# Building a nanobody interface on a MaoC-like domain protein, one mutant at a time

The target is a MaoC-like domain-containing protein from an unclassified Candidatus Rokubacteria; the sequence may be only one domain of it. The binder is a nanobody.

Target sequence: MPGPVEGSGRPITITQERIGRYAEITEDWNPLHVDEAFARTTAFGGVIAHGMLSLNLAWELLREIHGDDGIADIELTVRFKKPVRPGDTVRARVRREADAAGGWEVWIENQAGDAVIAGHARPAP

Starting nanobody: DVQLVESGGGLVQPGGSLRLSCAASGRTVSTNAMGWFRQAPGKEREFVVAIRGRIIVIDAVSLEGRFTISRDNAKNTVYLQINSLRPEDTAVYYCASASSRSWGDLEKEEYYGYWGQGTLVTVSS

Structure prediction before any mutation:
């Protein structure tokens, strides 16, 4: 039997322009993501990307692996570990969990190899 | 207009379990972000877990699997199952909701515009 299956998405550079387009499409204009002056007053010290902007890369990778029908009942459970800032490059990664339950370890990593989002994808109960 | 009513809190022994409920009105749990936060005596309110659609976001501590969020769409109710209770889990637990049109960071308290009054969980020795 083949060993565990892994997958990687293409790296995407998260520019302020990309963040702005995401805010427009989703109607999420939280100033933390789009207002540099406001963001500088927060504990983050500057603008950060929407968490979902990076997380959607994991859905895209899983859809490429499973097809639209294969991801219809998958539930994604994650935590946000580090902020993604304008200029960061991120990519989705998956690795089949060690058992045959149809689950995946999932993470989004930045250009330094840090996991900025980590969790798993499993069939919904 | 919008009401979130928590119930199910109480006094439990360490190692025990509780299931908290959040009955929602004026807001649909199946389409809106629903989250659980807690506030221990003398501490700031902290994130526990949230759900929107097929995405669950957890705090790092919740990765140990002790906290499970679920929904009953027919009853428009969200649940928090807490297992293996520890004295440090003693807190008032709050249900919160945000708009389905906002894709902000689900773990951030500022994302949520609607809050319940809370239900007290006490874990004794």

Binder numbers simply count along the chain shown, not along an antibody scheme. All structures here are predicted, and every change in binding comes from a computational model judging those predicted interfaces, not from an experiment.

## How the starting design sits

Two loops do most of the work. CDR2 lies along a target strand: I56 forms backbone hydrogen bonds with target L76 and V78 while its side chain packs on E75 and T77. I58 also pairs with V78 through its backbone. Beside them, R54 and I55 cover target W59, and V57 rests on target F80.

CDR3 covers the neighbouring surface. W103 sits on target T26 and M52, the D105 side chain hydrogen-bonds to the backbone of G51, E107 packs on F80, and K108 packs on F44. The target thus offers a strand, some greasy and aromatic side chains, and a more polar corner around D28.

Each mutant below is compared with the parent sequence, meaning the best design so far.

## CDR3 between D28 and F80

The first mutant is V57M/S102K, and it is predicted to impair binding, so the parent sequence stays as it was. M57 in CDR2 still packs on target F80, as V57 does. In CDR3, S102 only grazes target D28, whereas K102 forms a salt bridge with target E27. That looks like a gain, but binder D105 now ends up close to target D28. Two negative charges near each other may offset the new salt bridge.

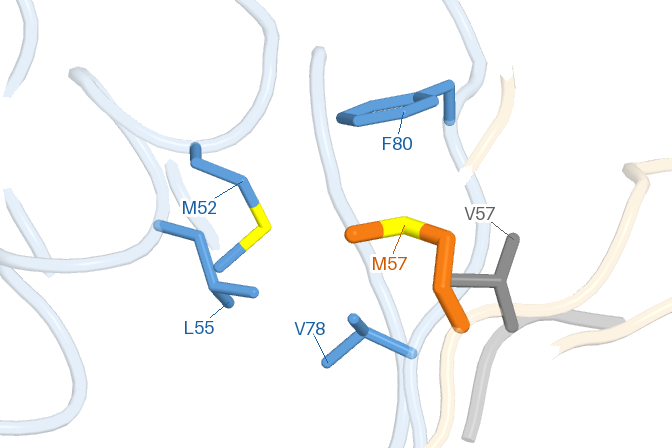
V57M in close-up, with the old side chain in gray, the new one in orange and target residues M52, L55, V78 and F80 in blue. Dashes in these pictures mark polar contacts in a single prediction; some don't hold up in repeat predictions, and the text doesn't count them.

Next comes L106K/E107S in CDR3. This mutant outperforms its parent in silico and becomes the new parent sequence. L106 has no steady contact, and K106 makes only slight contact with target F80. E107 gives up its packing on F80, since S107 touches nothing steadily. Meanwhile S102, which is unchanged, gains a hydrogen bond to target D28. One plausible reason is that a polar lysine suits a loosely covered position better than a greasy leucine, but the two replacements are not separated.

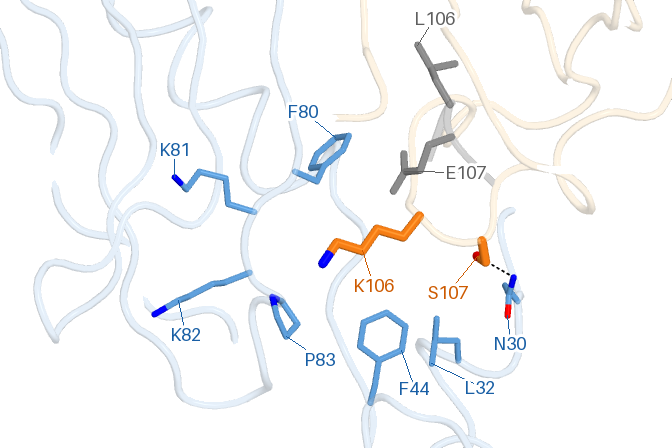
E107S and L106K, with the old binder laid onto the new pose, near target N30, L32, F44, F80, K81, K82 and P83.

S102T/D105L is computed to be unfavorable and is not kept. In the parent sequence, D105 hydrogen-bonds to target H33 and to the backbone of G51, and packs on H50, although it also sits near the like charge of D28. L105 swaps all of this for packing on F80. T102 packs on target T26 and D28 but loses the serine's hydrogen bond to D28, and W103 lets go of M52. Leucine's side chain cannot hydrogen-bond, which probably accounts for part of the loss.

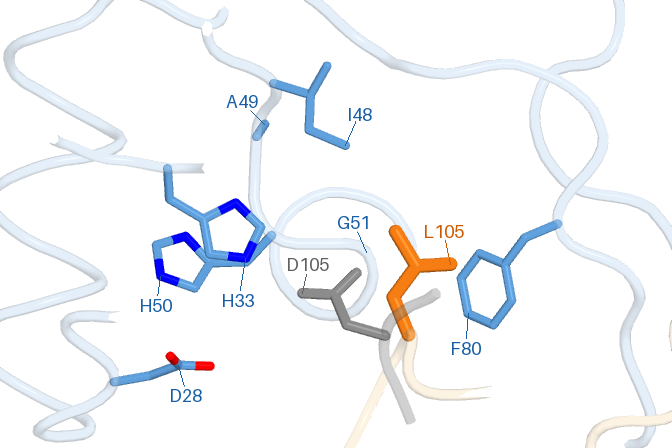
D105L, shown with target D28, H33, I48, A49, H50, G51 and F80.

## CDR2 and the CDR3 residues beside it

With I51L/G104S, the modelled interface deteriorates, and the parent sequence carries on unchanged. I51 in CDR2 has only a marginal contact with target E75, and L51 has none. G104 in CDR3 lies lightly against M52 and F80, while S104 packs on H50 instead. W103 also loses its packing on M52. The likely cost is that loss of greasy contact, which one polar neighbour may not repay.

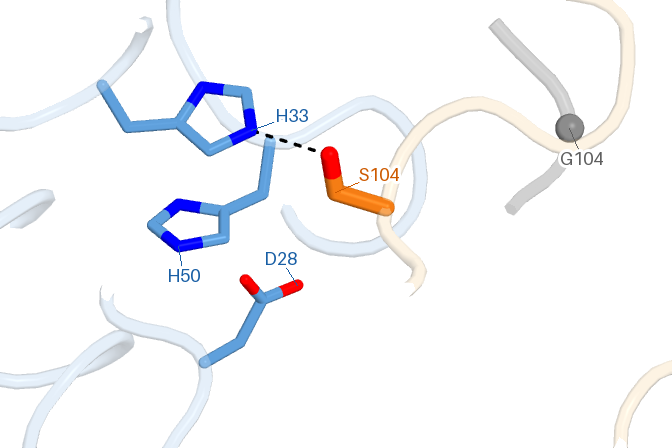
G104S, with the old binder laid onto the new pose, near target D28, H33 and H50.

V57L/K106N underperforms in silico, so neither replacement is carried forward. L57 packs on target F80 just as V57 does. At 106, asparagine loses the lysine's light contact with F80, perhaps because it is shorter. Elsewhere, D105 picks up packing on F80, but S102 loses its hydrogen bond to D28.

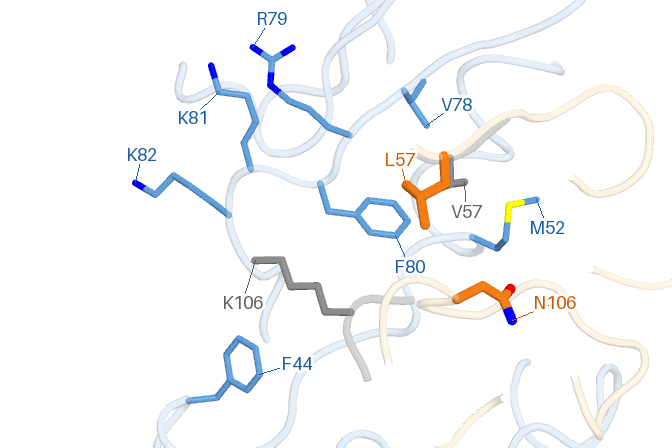
V57L and K106N, shown with target F44, M52, V78, R79, F80, K81 and K82.

S102T/S107R is another pair within CDR3, and it too is predicted to impair binding; the parent sequence stands. The whole binder shifts on the target. T102 ends up without a steady contact where S102 has its hydrogen bond to D28, and R107 only skims F80. W103 moves off M52 and onto D28 and N30, while I55 gains packing on L76. The new contacts do not clearly explain the result, though the lost hydrogen bond points the same way.

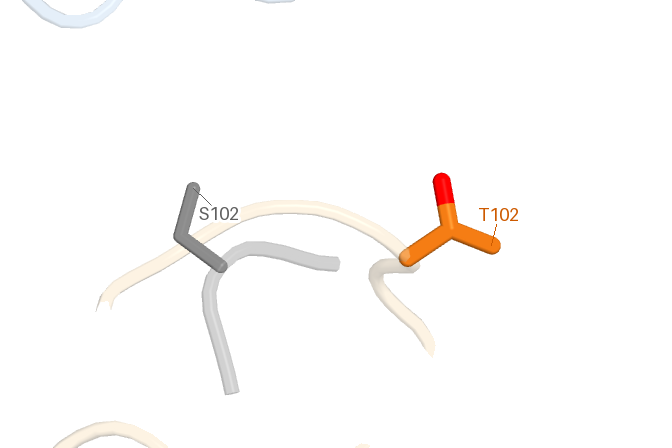
S102T, with the old binder laid onto the new pose and no target residue close enough to be drawn.

I58E/S100N is computed to be unfavorable, and the parent sequence is retained. E58 in CDR2 keeps the backbone pairing with target V78 and packs on T77. Nearby, D59 forms a salt bridge with target R79, L63 packs on R79, and the R54 side chain hydrogen-bonds to the backbone of A72. N100 in CDR3 makes no steady contact, as S100 did not. Despite the added contacts, a charged side chain may sit poorly where isoleucine was, beside T77 and V78.

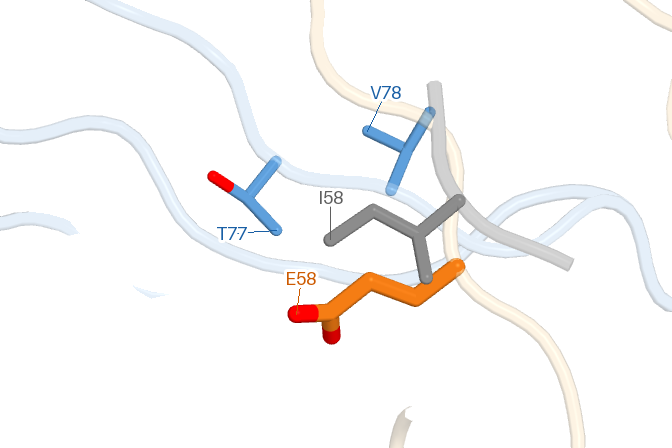
I58E, shown with target T77 and V78.

## The W59 patch and the D28 corner

R54N/G104A is predicted to improve binding and becomes the new parent sequence. In CDR2, N54 keeps the packing on target W59 and the backbone pairing with L76. Its side chain hydrogen-bonds to the backbone of A72 and I74, where R54 reaches only that of I71. In CDR3, A104 packs properly on M52 and F80, which glycine merely grazes. L63 also gains packing on R79. Alanine's small greasy side chain plausibly suits M52 and F80, but credit cannot be divided between the two replacements.

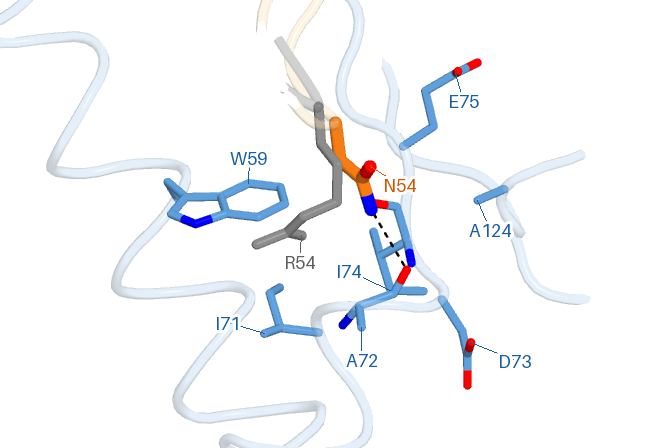
R54N, shown with target W59, I71, A72, D73, I74, E75 and A124.

I58V/Y111F fares far worse in the computed comparison and is dropped. V58 holds the backbone pairing with target V78 and adds packing on R79. At the CDR3 end, Y111 hydrogen-bonds to D28 and N30 and packs on D28, while F111 only packs on N30. R101 loses its hold on the backbone of I25 and on T26, and E110 loses its hydrogen bond to N30. I55 gains packing on M52 and L55. Phenylalanine lacks tyrosine's hydroxyl, so the loss of polar contacts is a reasonable suspect for much of the drop.

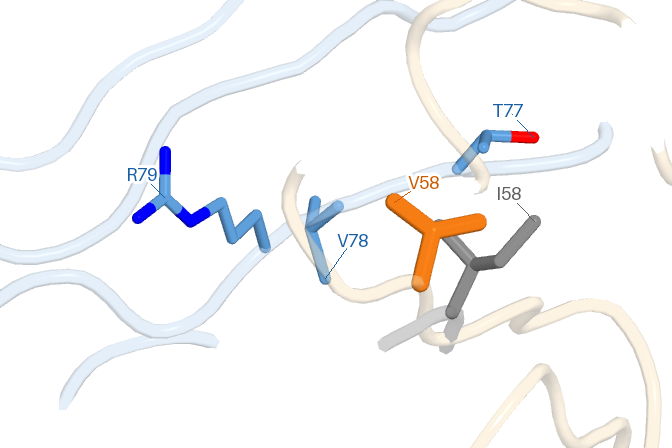
I58V, shown with target T77, V78 and R79.

S102Y/Y111R works on the same polar corner, and the modelled interface deteriorates; the parent sequence is unchanged. Y102 packs on target T26, E27 and D28 and hydrogen-bonds to the backbone of T26 and E27. R111 forms a salt bridge with D28, hydrogen-bonds to H33 and packs on N30. Against that, E110 loses its hydrogen bond to N30, and L63 its packing on R79. On paper the new contacts look richer, so they do not explain the poorer result.

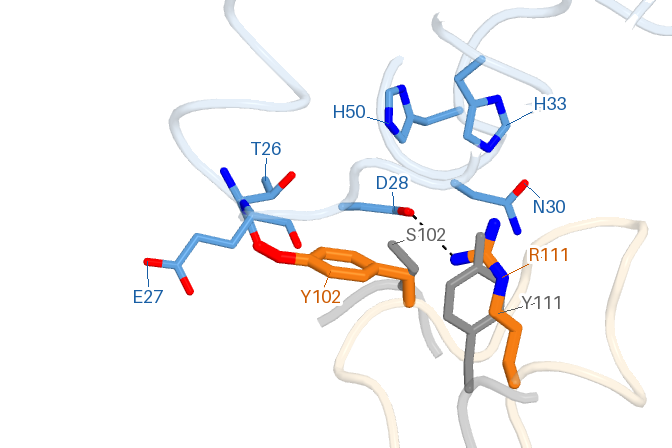
S102Y and Y111R, shown with target T26, E27, D28, N30, H33 and H50.

N54R/R101G underperforms in silico, leaving the parent sequence in place. R54 still packs on W59 and pairs with L76, but its side chain hydrogen-bonds to the backbone of I71 alone, not to A72 and I74. G101 gives up the arginine's hydrogen bond to the backbone of I25 and its packing on T26. Y111 also loses its contacts with D28, and E110 its hydrogen bond to N30. Glycine has no side chain to replace what R101 does, which probably contributes.

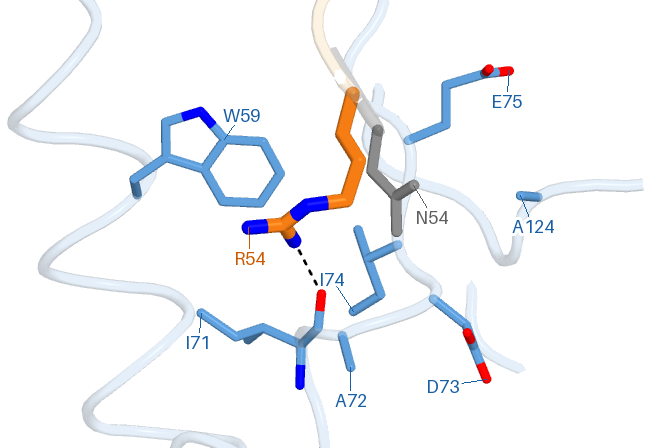
N54R, shown with target W59, I71, A72, D73, I74, E75 and A124.

## The CDR2 strand and its neighbours

I56L/I58R is predicted to impair binding by a large margin, and the parent sequence is kept. I56 packs on target E75 and T77 and pairs with L76 and V78; I58 pairs with V78. For this mutant the model settles on no trustworthy arrangement, so there are no new contacts to interpret. The long, charged arginine may fit badly at 58, but I56L could equally matter.

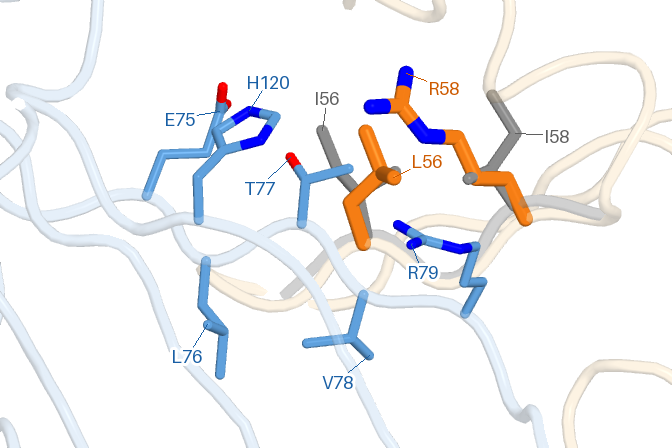
I56L and I58R, with the mutant laid onto the earlier design's pose, near target E75, L76, T77, V78, R79 and H120.

I56V/A104L is computed to be unfavorable too, though not by such a wide margin, and it is not adopted. V56 preserves every contact I56 makes. L104 packs on M52 and F80, as A104 does. I55 gains M52 and L55, and V61 takes over from L63 on R79. The losses are in CDR3, where R101 drops its hydrogen bond to the backbone of I25 and S102 its packing on D28. The bulkier leucine may disturb that loop, but this is only a guess.

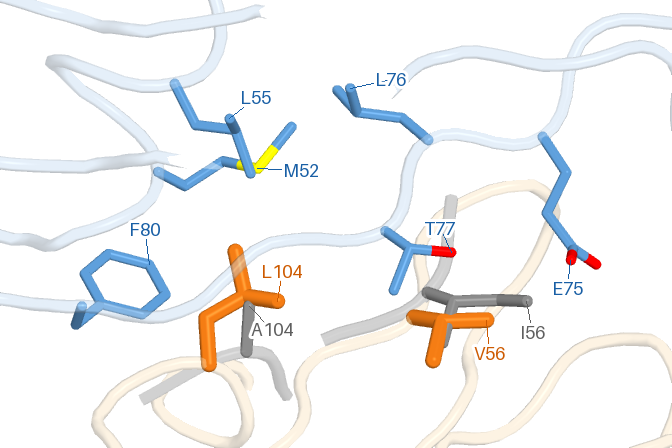
I56V and A104L, shown with target M52, L55, E75, L76, T77 and F80.

I56F/I58Y does far worse than the parent sequence in the predictions, and the parent stays. Again the model offers no reliable pose, so the fate of the strand pairing cannot be read. Both replacements put a larger aromatic ring where an isoleucine was, and the space beside the target strand may not allow it.

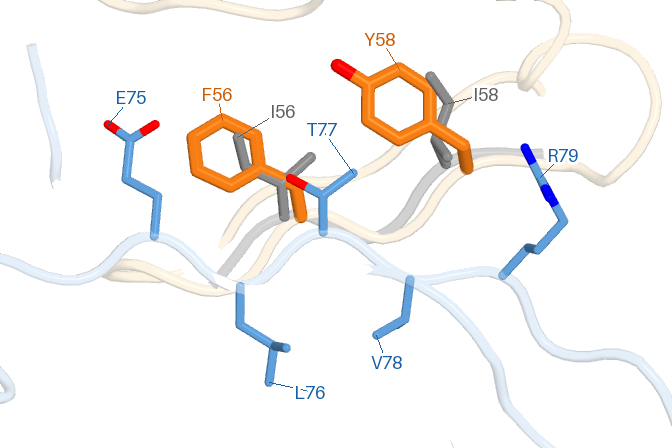
I56F and I58Y, shown with target E75, L76, T77, V78 and R79.

With N54E/I55L, the modelled interface deteriorates severely, and neither replacement survives. In the parent sequence, N54 packs on W59, hydrogen-bonds to the backbone of A72 and I74, and pairs with L76, while I55 also packs on W59. No dependable pose emerges for the mutant. Glutamate brings a negative charge to a spot held by a neutral side chain, which may hurt, but the share due to I55L is unknown.

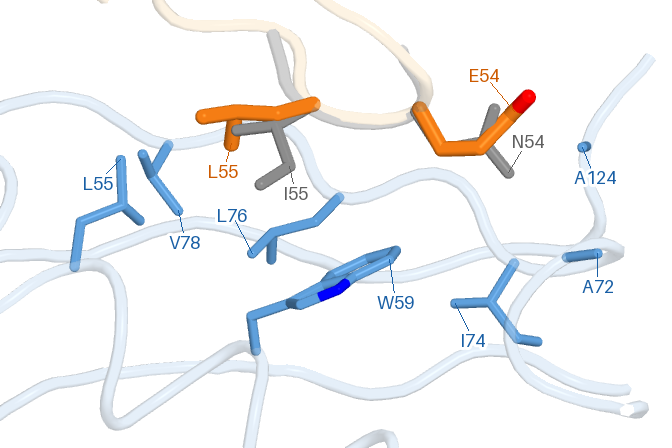
N54E and I55L, with the mutant laid onto the earlier design's pose, near target L55, W59, A72, I74, L76, V78 and A124.

## The far end of CDR3 at D28 and H33

S99P/Y111K outperforms its parent in silico and becomes the new parent sequence. P99 touches the target no more than S99 does. K111 exchanges the tyrosine's hydrogen bonds to D28 and N30 for a salt bridge with D28 and a hydrogen bond to H33. Around it, S100 hydrogen-bonds to the backbone of T26, S102 packs on T26, and I55 packs on L76, while R101 loses its packing on T26. A positive lysine facing the negative D28 is a natural explanation, although proline's part is not isolated.

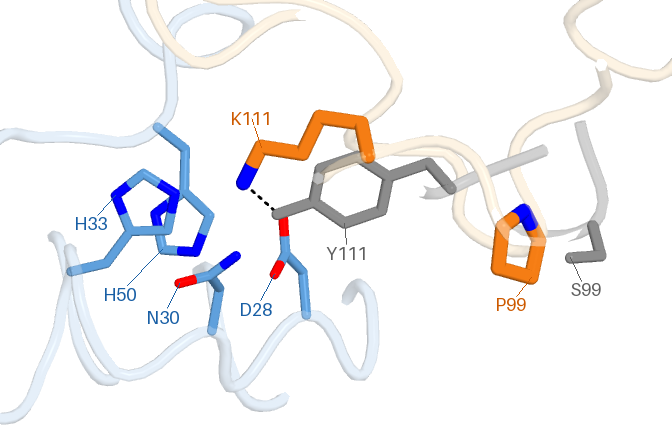
Y111K and S99P, shown with target D28, N30, H33 and H50.

S102Y/K111R is predicted to impair binding strongly, so the parent sequence remains. R111 keeps the salt bridge with D28 but loses the hydrogen bond to H33. Y102 packs on D28, without the serine's hydrogen bond to it or its packing on T26. R101 gains T26 and a salt bridge with E27, and E64 gains one with R79. However, S100 loses its hydrogen bond to the backbone of T26, I55 its packing on L76, and A104 its backbone pairing with M52. The bulk of tyrosine at 102 may be what disturbs these neighbours.

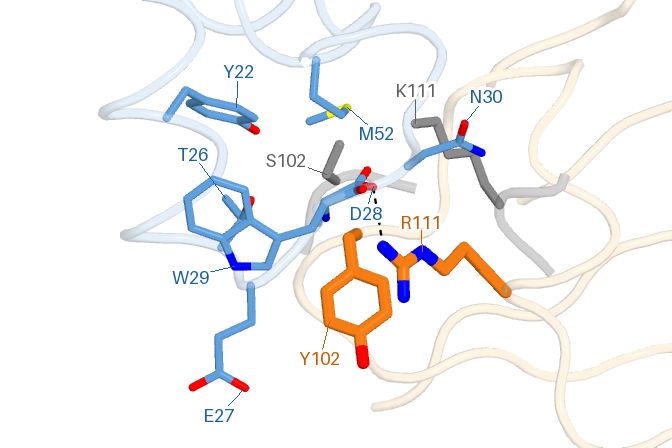
S102Y and K111R, shown with target Y22, T26, E27, D28, W29, N30 and M52.

## The best design and what this target wants

The best design carries R54N, S99P, G104A, L106K, E107S and Y111K, and is predicted to bind far better than the starting nanobody.

Final nanobody: DVQLVESGGGLVQPGGSLRLSCAASGRTVSTNAMGWFRQAPGKEREFVVAIRGNIIVIDAVSLEGRFTISRDNAKNTVYLQINSLRPEDTAVYYCASAPSRSWADKSKEEKYGYWGQGTLVTVSS

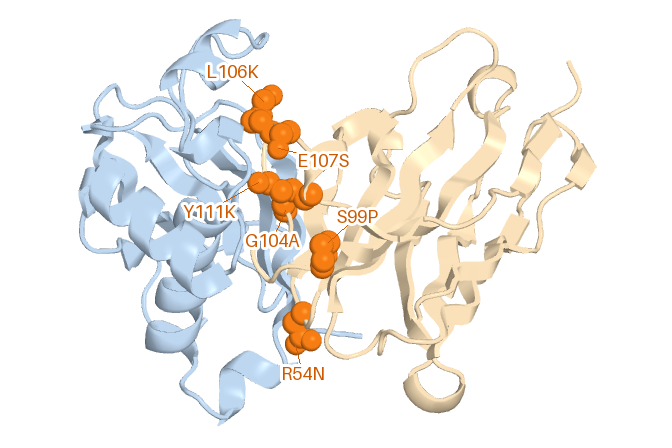
The whole final complex, with the target in pale blue, the binder in pale orange and the side chains that differ from the start as orange spheres.

Nearly every mutant pairs two replacements, so these lessons are what the predictions favor, not proven rules.

Along the target strand from I74 to V78, they favor a CDR2 that keeps its backbone pairing and its isoleucines at 56 and 58. Every mutant touching either position does worse, including conservative ones, and the mutants that change both do far worse. Asparagine is preferred at 54, against W59 and the backbone of A72 and I74, and I55 is best left alone. V57 already suits F80: methionine and leucine pack there too, yet both mutants carrying them lose ground.

Over M52 and F80, a small, greasy alanine at 104 is favored, while the mutants with serine or leucine there do worse. Lysine at 106 does well and in the final design packs on F44, F80, K81 and K82. Keeping D105, which hydrogen-bonds to H33, also looks wise.

At the D28 corner, the favored pattern is a positive lysine at 111 and a small serine at 102. Lysine, threonine and tyrosine at 102 all appear in weaker mutants, though never alone. Arginine at 111 also reaches D28, but it was tried only alongside Y102, so its own merit stays open.

The main things to avoid are bulk or charge on the paired strand, and trading away the polar contacts around D28 and H33. A longer list of contacts is no guarantee: several mutants gain some and are still predicted to bind less well.